Mutating a minibinder against a RidA family protein

The target is a RidA family protein from Aliidongia dinghuensis.

Target sequence: MTLDPALAVGGDPGHMSSRTFHARGIGRIILPHQSGELEMAKLTRIGVGPRLCEAVIHGDIIYLSGQVADKAAGQSVAAQTTDILGQIDRILADAGTDKTKIIEATIWLADISTFAEMNSVWDKWVPQGNTPSRACVEAKLARPDLTVEIRVNAAL

Starting binder, 84 residues: DQEVLEEALPYMSPEEKEAQAEYNRAYREYMQALNSGASDEVYGRRAAERIAAHKRLYHLMKARVPQSPEGLEILRRQFRVLLQ

Here is the predicted structure of the unmutated complex.
Amino acid sequence: MTLDPALAVGGDPGHMSSRTFHARGIGRIILPHQSGELEMAKLTRIGVGPRLCEAVIHGDIIYLSGQVADKAAGQSVAAQTTDILGQIDRILADAGTDKTKIIEATIWLADISTFAEMNSVWDKWVPQGNTPSRACVEAKLARPDLTVEIRVNAAL
Amino acid sequence: DQEVLEEALPYMSPEEKEAQAEYNRAYREYMQALNSGASDEVYGRRAAERIAAHKRLYHLMKARVPQSPEGLEILRRQFRVLLQ
């Protein structure tokens, strides 16, 4: 079993290979691993629902679903951004990583003229020296009370 | 991008020039508060001023109708600067 990403070869799933997440985020995800086997790309799914997951891990990267406000739905862009970034922090921490490892962030705003308001929260949150690649665009979101959506992926 | 703003001057109305100058000032003060770790009250005030200045400038730029391909390209570059 074994997973050396450079050696995508069989061996050993039946064999005690696992990735383990803890609800409390105990640390990094550990890939156990193996031999002359082929390695199907292993996916670890977090928060599985009937239509989507909260996140999926493939290799050394975690891909989050887009986050929208929960408690702050219907509130200001700043309040919704704060709520969303807190959700992202929680999900990353549970996976054993953090915002310094974010590779890419996509931000959708219902109204692009709120760009500076969103950034007033983002700029205080984003880690100096470890800012992600970022796109920010305008899009109509799934409900009229949602004005910000943010999706990230991150290294583990 | 000072160079982009200087190239844009011939295309800007007096009102847009005034909004640009106010935005530049508000942005500098906002960045100073952010980078110095200012109190939440000071940061919030500078952020609010930047937010208002950004919205005003955005809407004035959005309303401008370029009269030439050169003017259109300069407007596109101005928006790129505004949204960085």
């Amino acid at each position: 079993m074994t997973l050396d990403p450079a050696l995508a070869v069989g061996g050993d799933p039946g064999h005690m290979s696992s990735r383990t997440f803890h609800a409390r985020g105990i640390g990094r995800i550990i890939l156990p691993h193996q031999s002359g086997e082929l390695e199907m790309a292993k996916l670890t799914r977090i928060g599985v629902g009937p239509r989507l997951c909260e996140a999926v891990i493939h290799g050394d990267i975690i891909y989050l679903s887009g986050q929208v406000a929960d408690k702050a739905a219907g509130q200001s862009v700043a309040a919704q951004t704060t709520d969303i970034l807190g959700q992202i922090d929680r999900i990353l921490a549970d996976a054993g990583t953090d915002k310094t490892k974010i590779i890419e962030a996509t931000i959708w705003l219902a109204d692009i003229s709120t760009f500076a308001e969103m950034n007033s929260v983002w700029d205080k949150w984003v880690p100096q020296g470890n800012t992600p690649s970022r796109a920010c665009v305008e899009a109509k979101l799934a409900r009229p009370d949602l004005t910000v959506e943010i999706r990230v992926n991150a290294a583990l | 991008d000072q160079e982009v703003l200087e190239e844009a001057l011939p295309y800007m109305s007096p009102e847009e020039k005034e909004a640009q100058a106010e935005y530049n000032r508000a942005y500098r003060e906002y960045m100073q508060a952010l980078n110095s770790g200012a109190s939440d009250e000071v940061y919030g005030r500078r952020a609010a001023e930047r937010i208002a200045a950004h919205k005003r400038l955005y809407h004035l730029m959005k309303a401008r109708v370029p009269q030439s391909p050169e003017g259109l390209e300069i407007l596109r570059r101005q928006f790129r600067v505004l949204l960085q």

Every structure and binding outcome here comes from computed models of the complex, not from measurement.

1. The first candidate combines L34V, I51M and L83I. In the parent, the best design so far, L34 on helix 2 rests against target D123 and K124, I51 on helix 3 against target A116 and E117, and L83 on helix 4 against target F115. Here is the takeaway: predicted binding deteriorates sharply. No reliable bound arrangement emerges. All three replacements are hydrophobic, so side-chain shape probably matters, though no single mutation can be blamed.

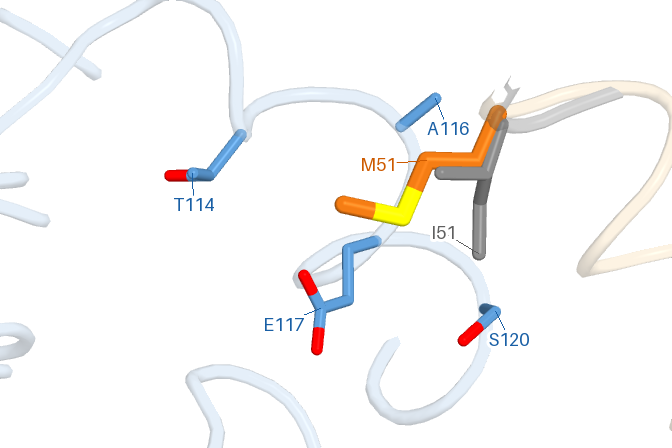
I51M, laid onto the parent's pose, near target T114, A116, E117 and S120, with the old side chain gray, the new one orange and target residues blue. Each close-up shows one of several predicted models, with close polar atoms joined by dashes; some don't hold up in repeat predictions, and the text doesn't count them.

2. This candidate carries I51V and Y58Q, both on helix 3. The parent's I51 meets target A116 and E117, and its Y58 covers target I112 and S113. For this variant, the models say binding probably deteriorates. V51 keeps its partners, but Q58 reaches only S113, and binder K55 loses its own contact with S113. Glutamine likely covers the nonpolar I112 less well than an aromatic ring does, although the smaller valine may also contribute.

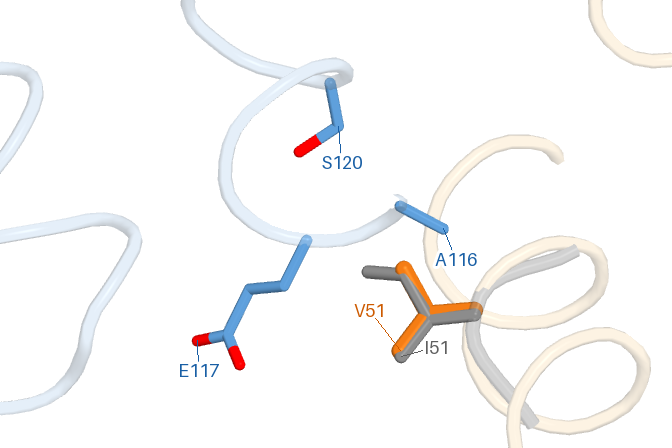
I51V with target A116, E117 and S120.

3. L82G removes a helix 4 side chain that only grazes target F115. The predicted effect on binding is strongly negative, and the binder no longer docks convincingly. So light a contact hardly explains the loss. Glycine destabilizes helices, so it may loosen the segment that holds neighboring L83 against the target.

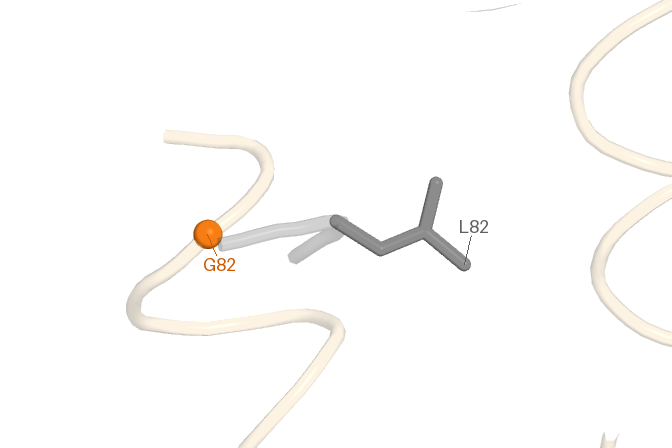
L82G, with no target residue close enough to be drawn.

4. Y30L is paired with L83I. Y30, on helix 2, hydrogen-bonds to target D123 and the backbone of N119 while lying against S120 and D123. Binder L83 touches target F115. The computed annotation for the pair is strongly affinity-reducing. The models find no dependable placement for the binder. Leucine cannot make tyrosine's side-chain hydrogen bonds, which is a plausible cause, but L83I also appears in candidate 1 and may share the responsibility.

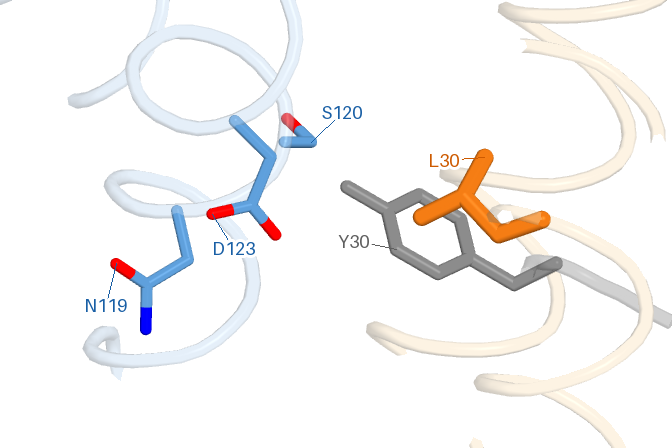
Y30L with target N119, S120 and D123.

5. Next come L34V, Y43Q and H54Y. The parent's L34 leans on target D123 and K124. On helix 3, Y43 hydrogen-bonds to the backbone of target S120 and lies along S120 and K124, while H54 sits against target F115 and A116. This variant is expected to bind far more weakly than the parent. Its position on the target is too uncertain for contacts to be read. Shortening residues 34 and 43 together may strip the cover from K124, and the separate effect of H54Y is unknown.

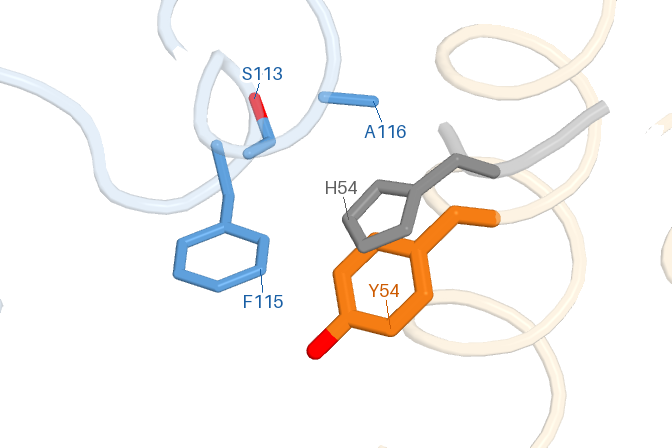
H54Y, laid onto the parent's pose, with target S113, F115 and A116.

6. L34F, on its own, enlarges the side chain that contacts target D123 and K124. The modeled complex suggests that it greatly loosens binding relative to the parent. No trustworthy pose remains. Leucine probably fits the nonpolar stems of these charged residues in a way that a broad, rigid ring cannot.

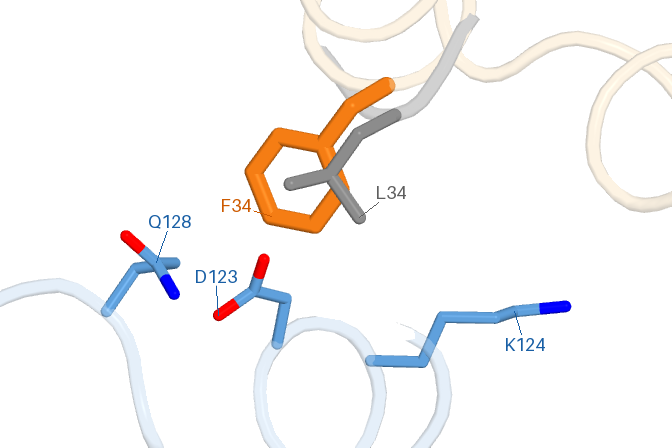
L34F with target D123, K124 and Q128.

7. L5Y on helix 1 and I74V on helix 4 change residues that have no steady contact with the target. The takeaway for this pair is that predicted binding improves, and the candidate becomes the parent. Neither new residue holds a contact either, but the pose shifts and binder Y43 stops resting against target S120. The contacts do not explain the gain. One or both mutations may alter how the binder's helices sit together.

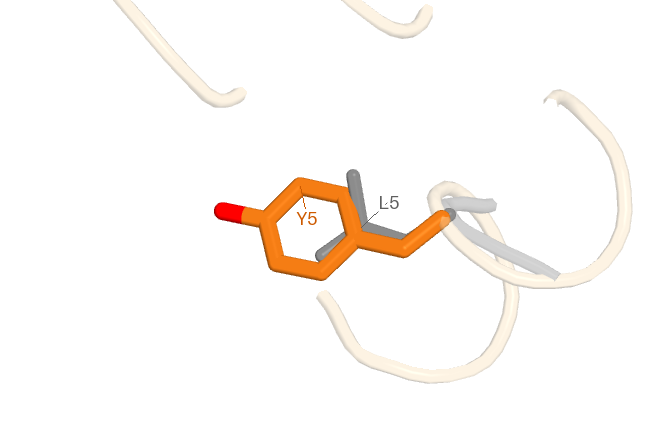
L5Y, with the old binder laid onto the new pose and no target residue close enough to be drawn.

8. L34E puts a negative charge in place of the leucine that lies against target D123 and K124. For the L34E variant, modeled binding probably deteriorates a great deal. The binder finds no convincing seat on the target. Glutamate could in principle pair with K124, but it would also approach the acidic D123 and give up nonpolar surface. Together with L34F, this suggests that the site needs both leucine's shape and its hydrophobicity.

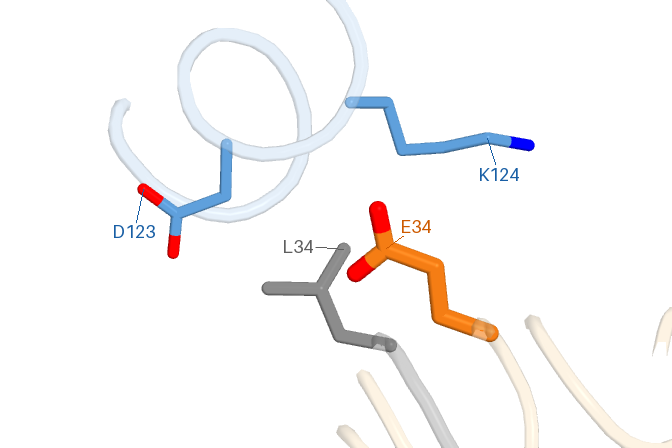
L34E with target D123 and K124.

9. This candidate combines R50K and R64T. R50, on helix 3, forms a salt bridge with target D123 in the starting design, but in the current parent it touches target A116 and hydrogen-bonds to its backbone. R64, in a binder loop, brushes target M1 and T2. The effect on computed binding is strongly negative. The pose shifts, K50 touches A116 without the hydrogen bond, and T64 has no steady partner. The lost bond may matter, but it cannot be separated from the loop change.

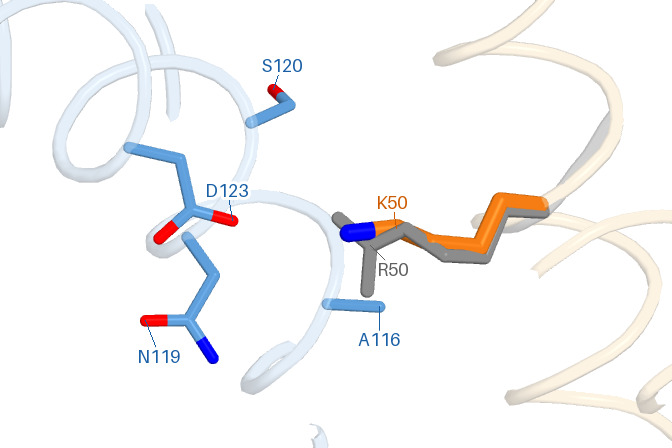
R50K, with the old binder laid onto the new pose, near target A116, N119, S120 and D123.

10. H54F replaces the histidine that sits against target F115 and A116. The predicted annotation for H54F is affinity-enhancing, and it is carried forward. F54 keeps both contacts and also reaches target S113. Because this mutation comes alone, the credit belongs to it. A fully nonpolar ring probably suits the phenyl ring of F115 and the methyl group of A116 better than the polar imidazole does.

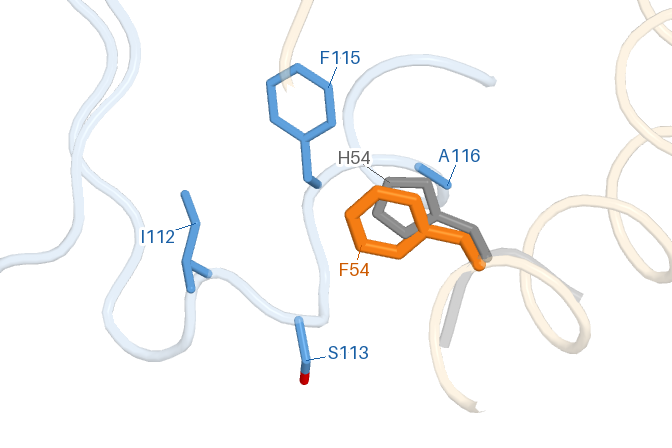
H54F with target I112, S113, F115 and A116.

11. L83F enlarges the helix 4 residue that rests on target F115. The L83F variant will presumably bind on par with the parent, according to the models, and it is not kept. F83 only skims F115, while binder F79 gains contact with target I112 and F115. The contacts seem to be redistributed between the two rings with no net benefit.

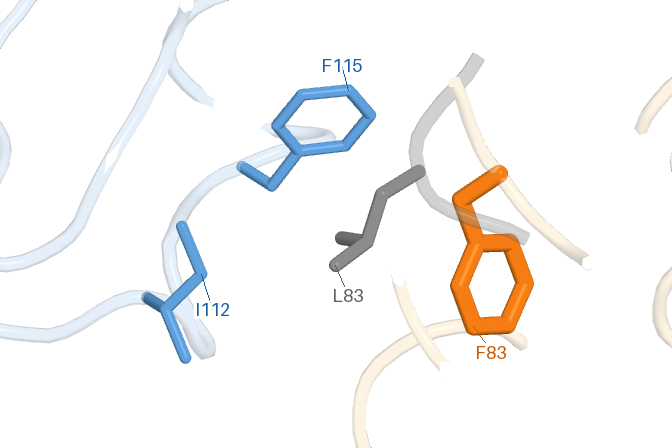
L83F with target I112 and F115.

12. Here L83F is joined by A21E on helix 2 and G71E on helix 4. The parent's L83 contacts target F115, whereas A21 and G71 have no steady partner on the target. The modeled complex suggests that this combination tightens binding, and all three mutations pass into the new parent. F83 now lies against both I112 and F115, while the glutamates make no lasting target contact. Since L83F alone is neutral, the gain appears to need at least one of the other mutations. Replacing glycine may steady helix 4 and help seat the ring, but no candidate tests this separately.

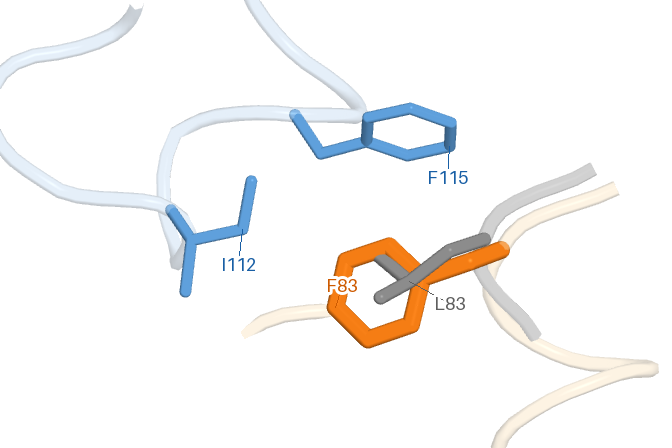
L83F, in the candidate that also carries A21E and G71E, with target I112 and F115.

13. K55E and Y58Q both change helix 3, where K55 touches target S113 and Y58 covers target I112 and S113. The takeaway here is that predicted binding deteriorates. E55 sits close to the like charge of target E117, and Q58 loses I112, as it does in candidate 2. Charge repulsion and reduced nonpolar cover are both plausible causes.

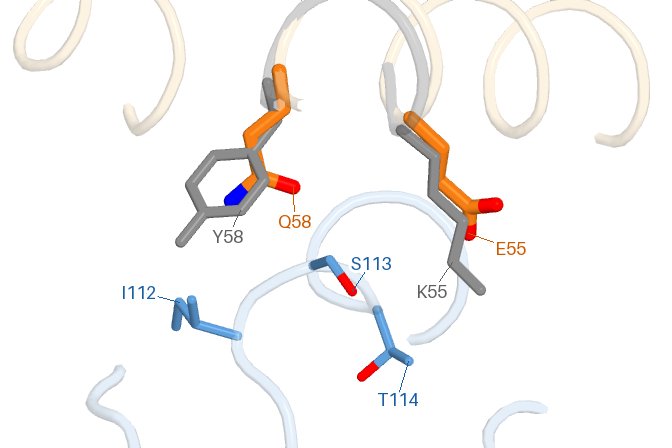
Y58Q and K55E with target I112, S113 and T114.

14. This candidate carries R50Y, F54I and F83R. In the parent, R50 now only brushes target A116, N119 and D123. Binder F54 contacts target S113, F115 and A116, and F83 contacts I112 and F115. For this variant, computed binding probably deteriorates severely. No credible docking emerges. Removing both rings from around F115 and bringing a charge to that nonpolar patch is a likely cause, though the tyrosine may add to it.

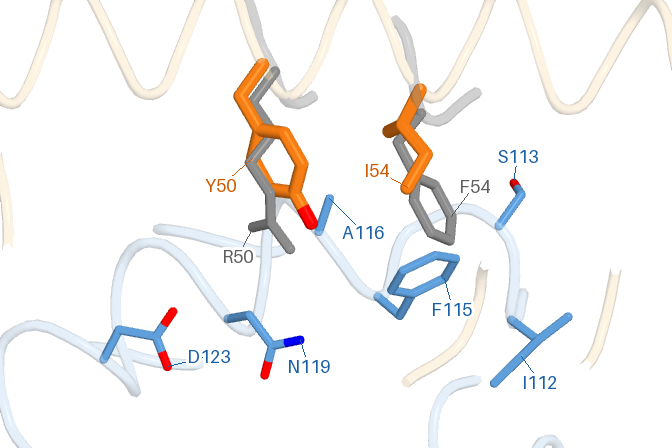
F54I and R50Y with target I112, S113, F115, A116, N119 and D123.

15. R50Q, alone, replaces the arginine that lightly touches target A116, N119 and D123. The predicted effect of R50Q on binding is positive, and this candidate becomes the parent. Q50 does no more than graze A116, so new contacts do not explain the gain. With the original salt bridge already gone, a shorter, neutral side chain may be easier to accommodate than a long, charged one.

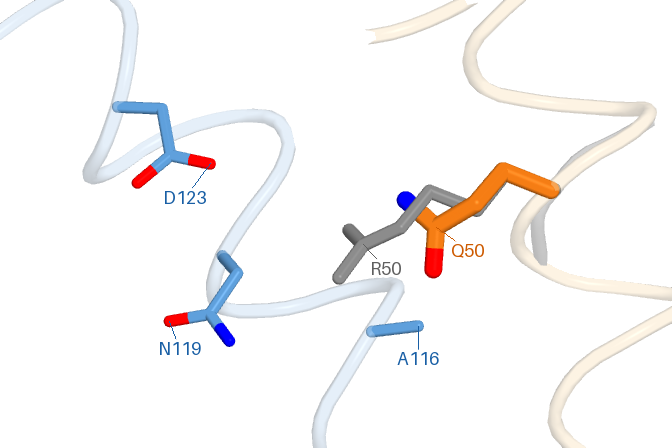
R50Q with target A116, N119 and D123.

16. K55E is combined with L82Y and Q84E. The parent's K55 touches target S113, while L82 and the terminal Q84 make glancing contact with target F115. The computed annotation for this set is strongly affinity-reducing. E55 again lies near target E117, and binder F54 loses its contact with S113. Y82 still only skims F115, and E84 has no steady partner. The recurring like-charge pair makes K55E a suspect, although it is never tested alone.

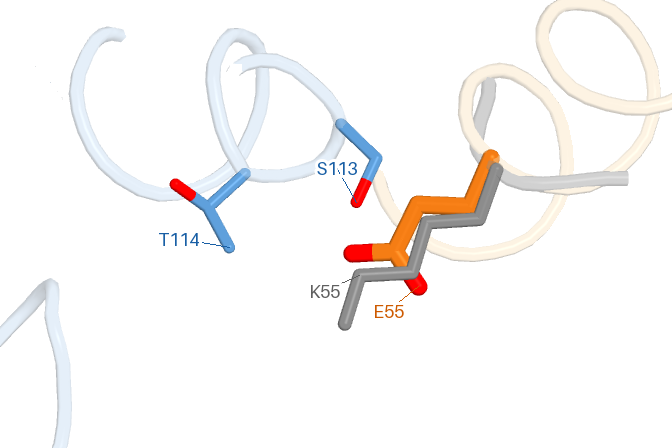
K55E with target S113 and T114.

17. L34V is paired with Q50K. The parent's L34 rests against target D123 and K124, and Q50 grazes target A116. This variant is predicted to bind much more weakly than the parent, which stays in place. K50 presses against A116 and hydrogen-bonds to its backbone, but V34 loses steady contact with the target. Valine is probably too short to do leucine's job, and restoring a positive charge at position 50 may also hurt. An added hydrogen bond does not guarantee a better design.

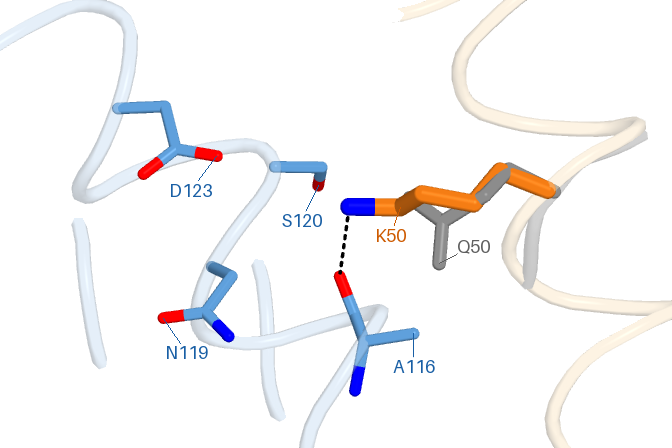
Q50K with target A116, N119, S120 and D123.

The best design overall is candidate 15, which carries L5Y, A21E, R50Q, H54F, G71E, I74V and L83F. Its interface is modeled with confidence, and it is predicted to bind far better than the starting design.

Final sequence: DQEVYEEALPYMSPEEKEAQEEYNRAYREYMQALNSGASDEVYGRRAAEQIAAFKRLYHLMKARVPQSPEELEVLRRQFRVLFQ

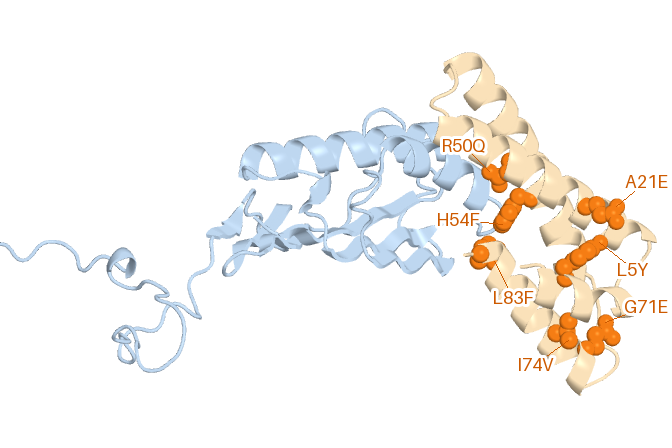
The whole final complex, with the target pale blue, the binder pale orange and the side chains that differ from the start as orange spheres.

The predictions favor a binder that covers the target's helix from F115 to K124 and the loop just before it. At the nonpolar end, around target I112, F115 and A116, they favor aromatic rings: phenylalanine at binder position 54, tyrosine at 58 and, in the company of E21 and E71, phenylalanine at 83. Binder I51 lies over target A116 and E117, and K55 touches S113. At the polar end, the best design keeps Y30 and Y43 for hydrogen bonds to target N119, S120 and D123, and D40 for a salt bridge with K124. Position 34 appears to need leucine against target D123 and K124, while position 50 does best with neutral glutamine.

The models disfavor phenylalanine or glutamate at binder position 34 and glycine at 82. With less certainty, because these mutations only come in combinations, they also disfavor valine at 34, lysine at 50, glutamine at 58, a negative charge at 55 near target E117, and the loss of the rings at 30, 43, 54 and 83. Positions away from the interface deserve attention too, since mutations there can change both the modeled pose and the predicted binding.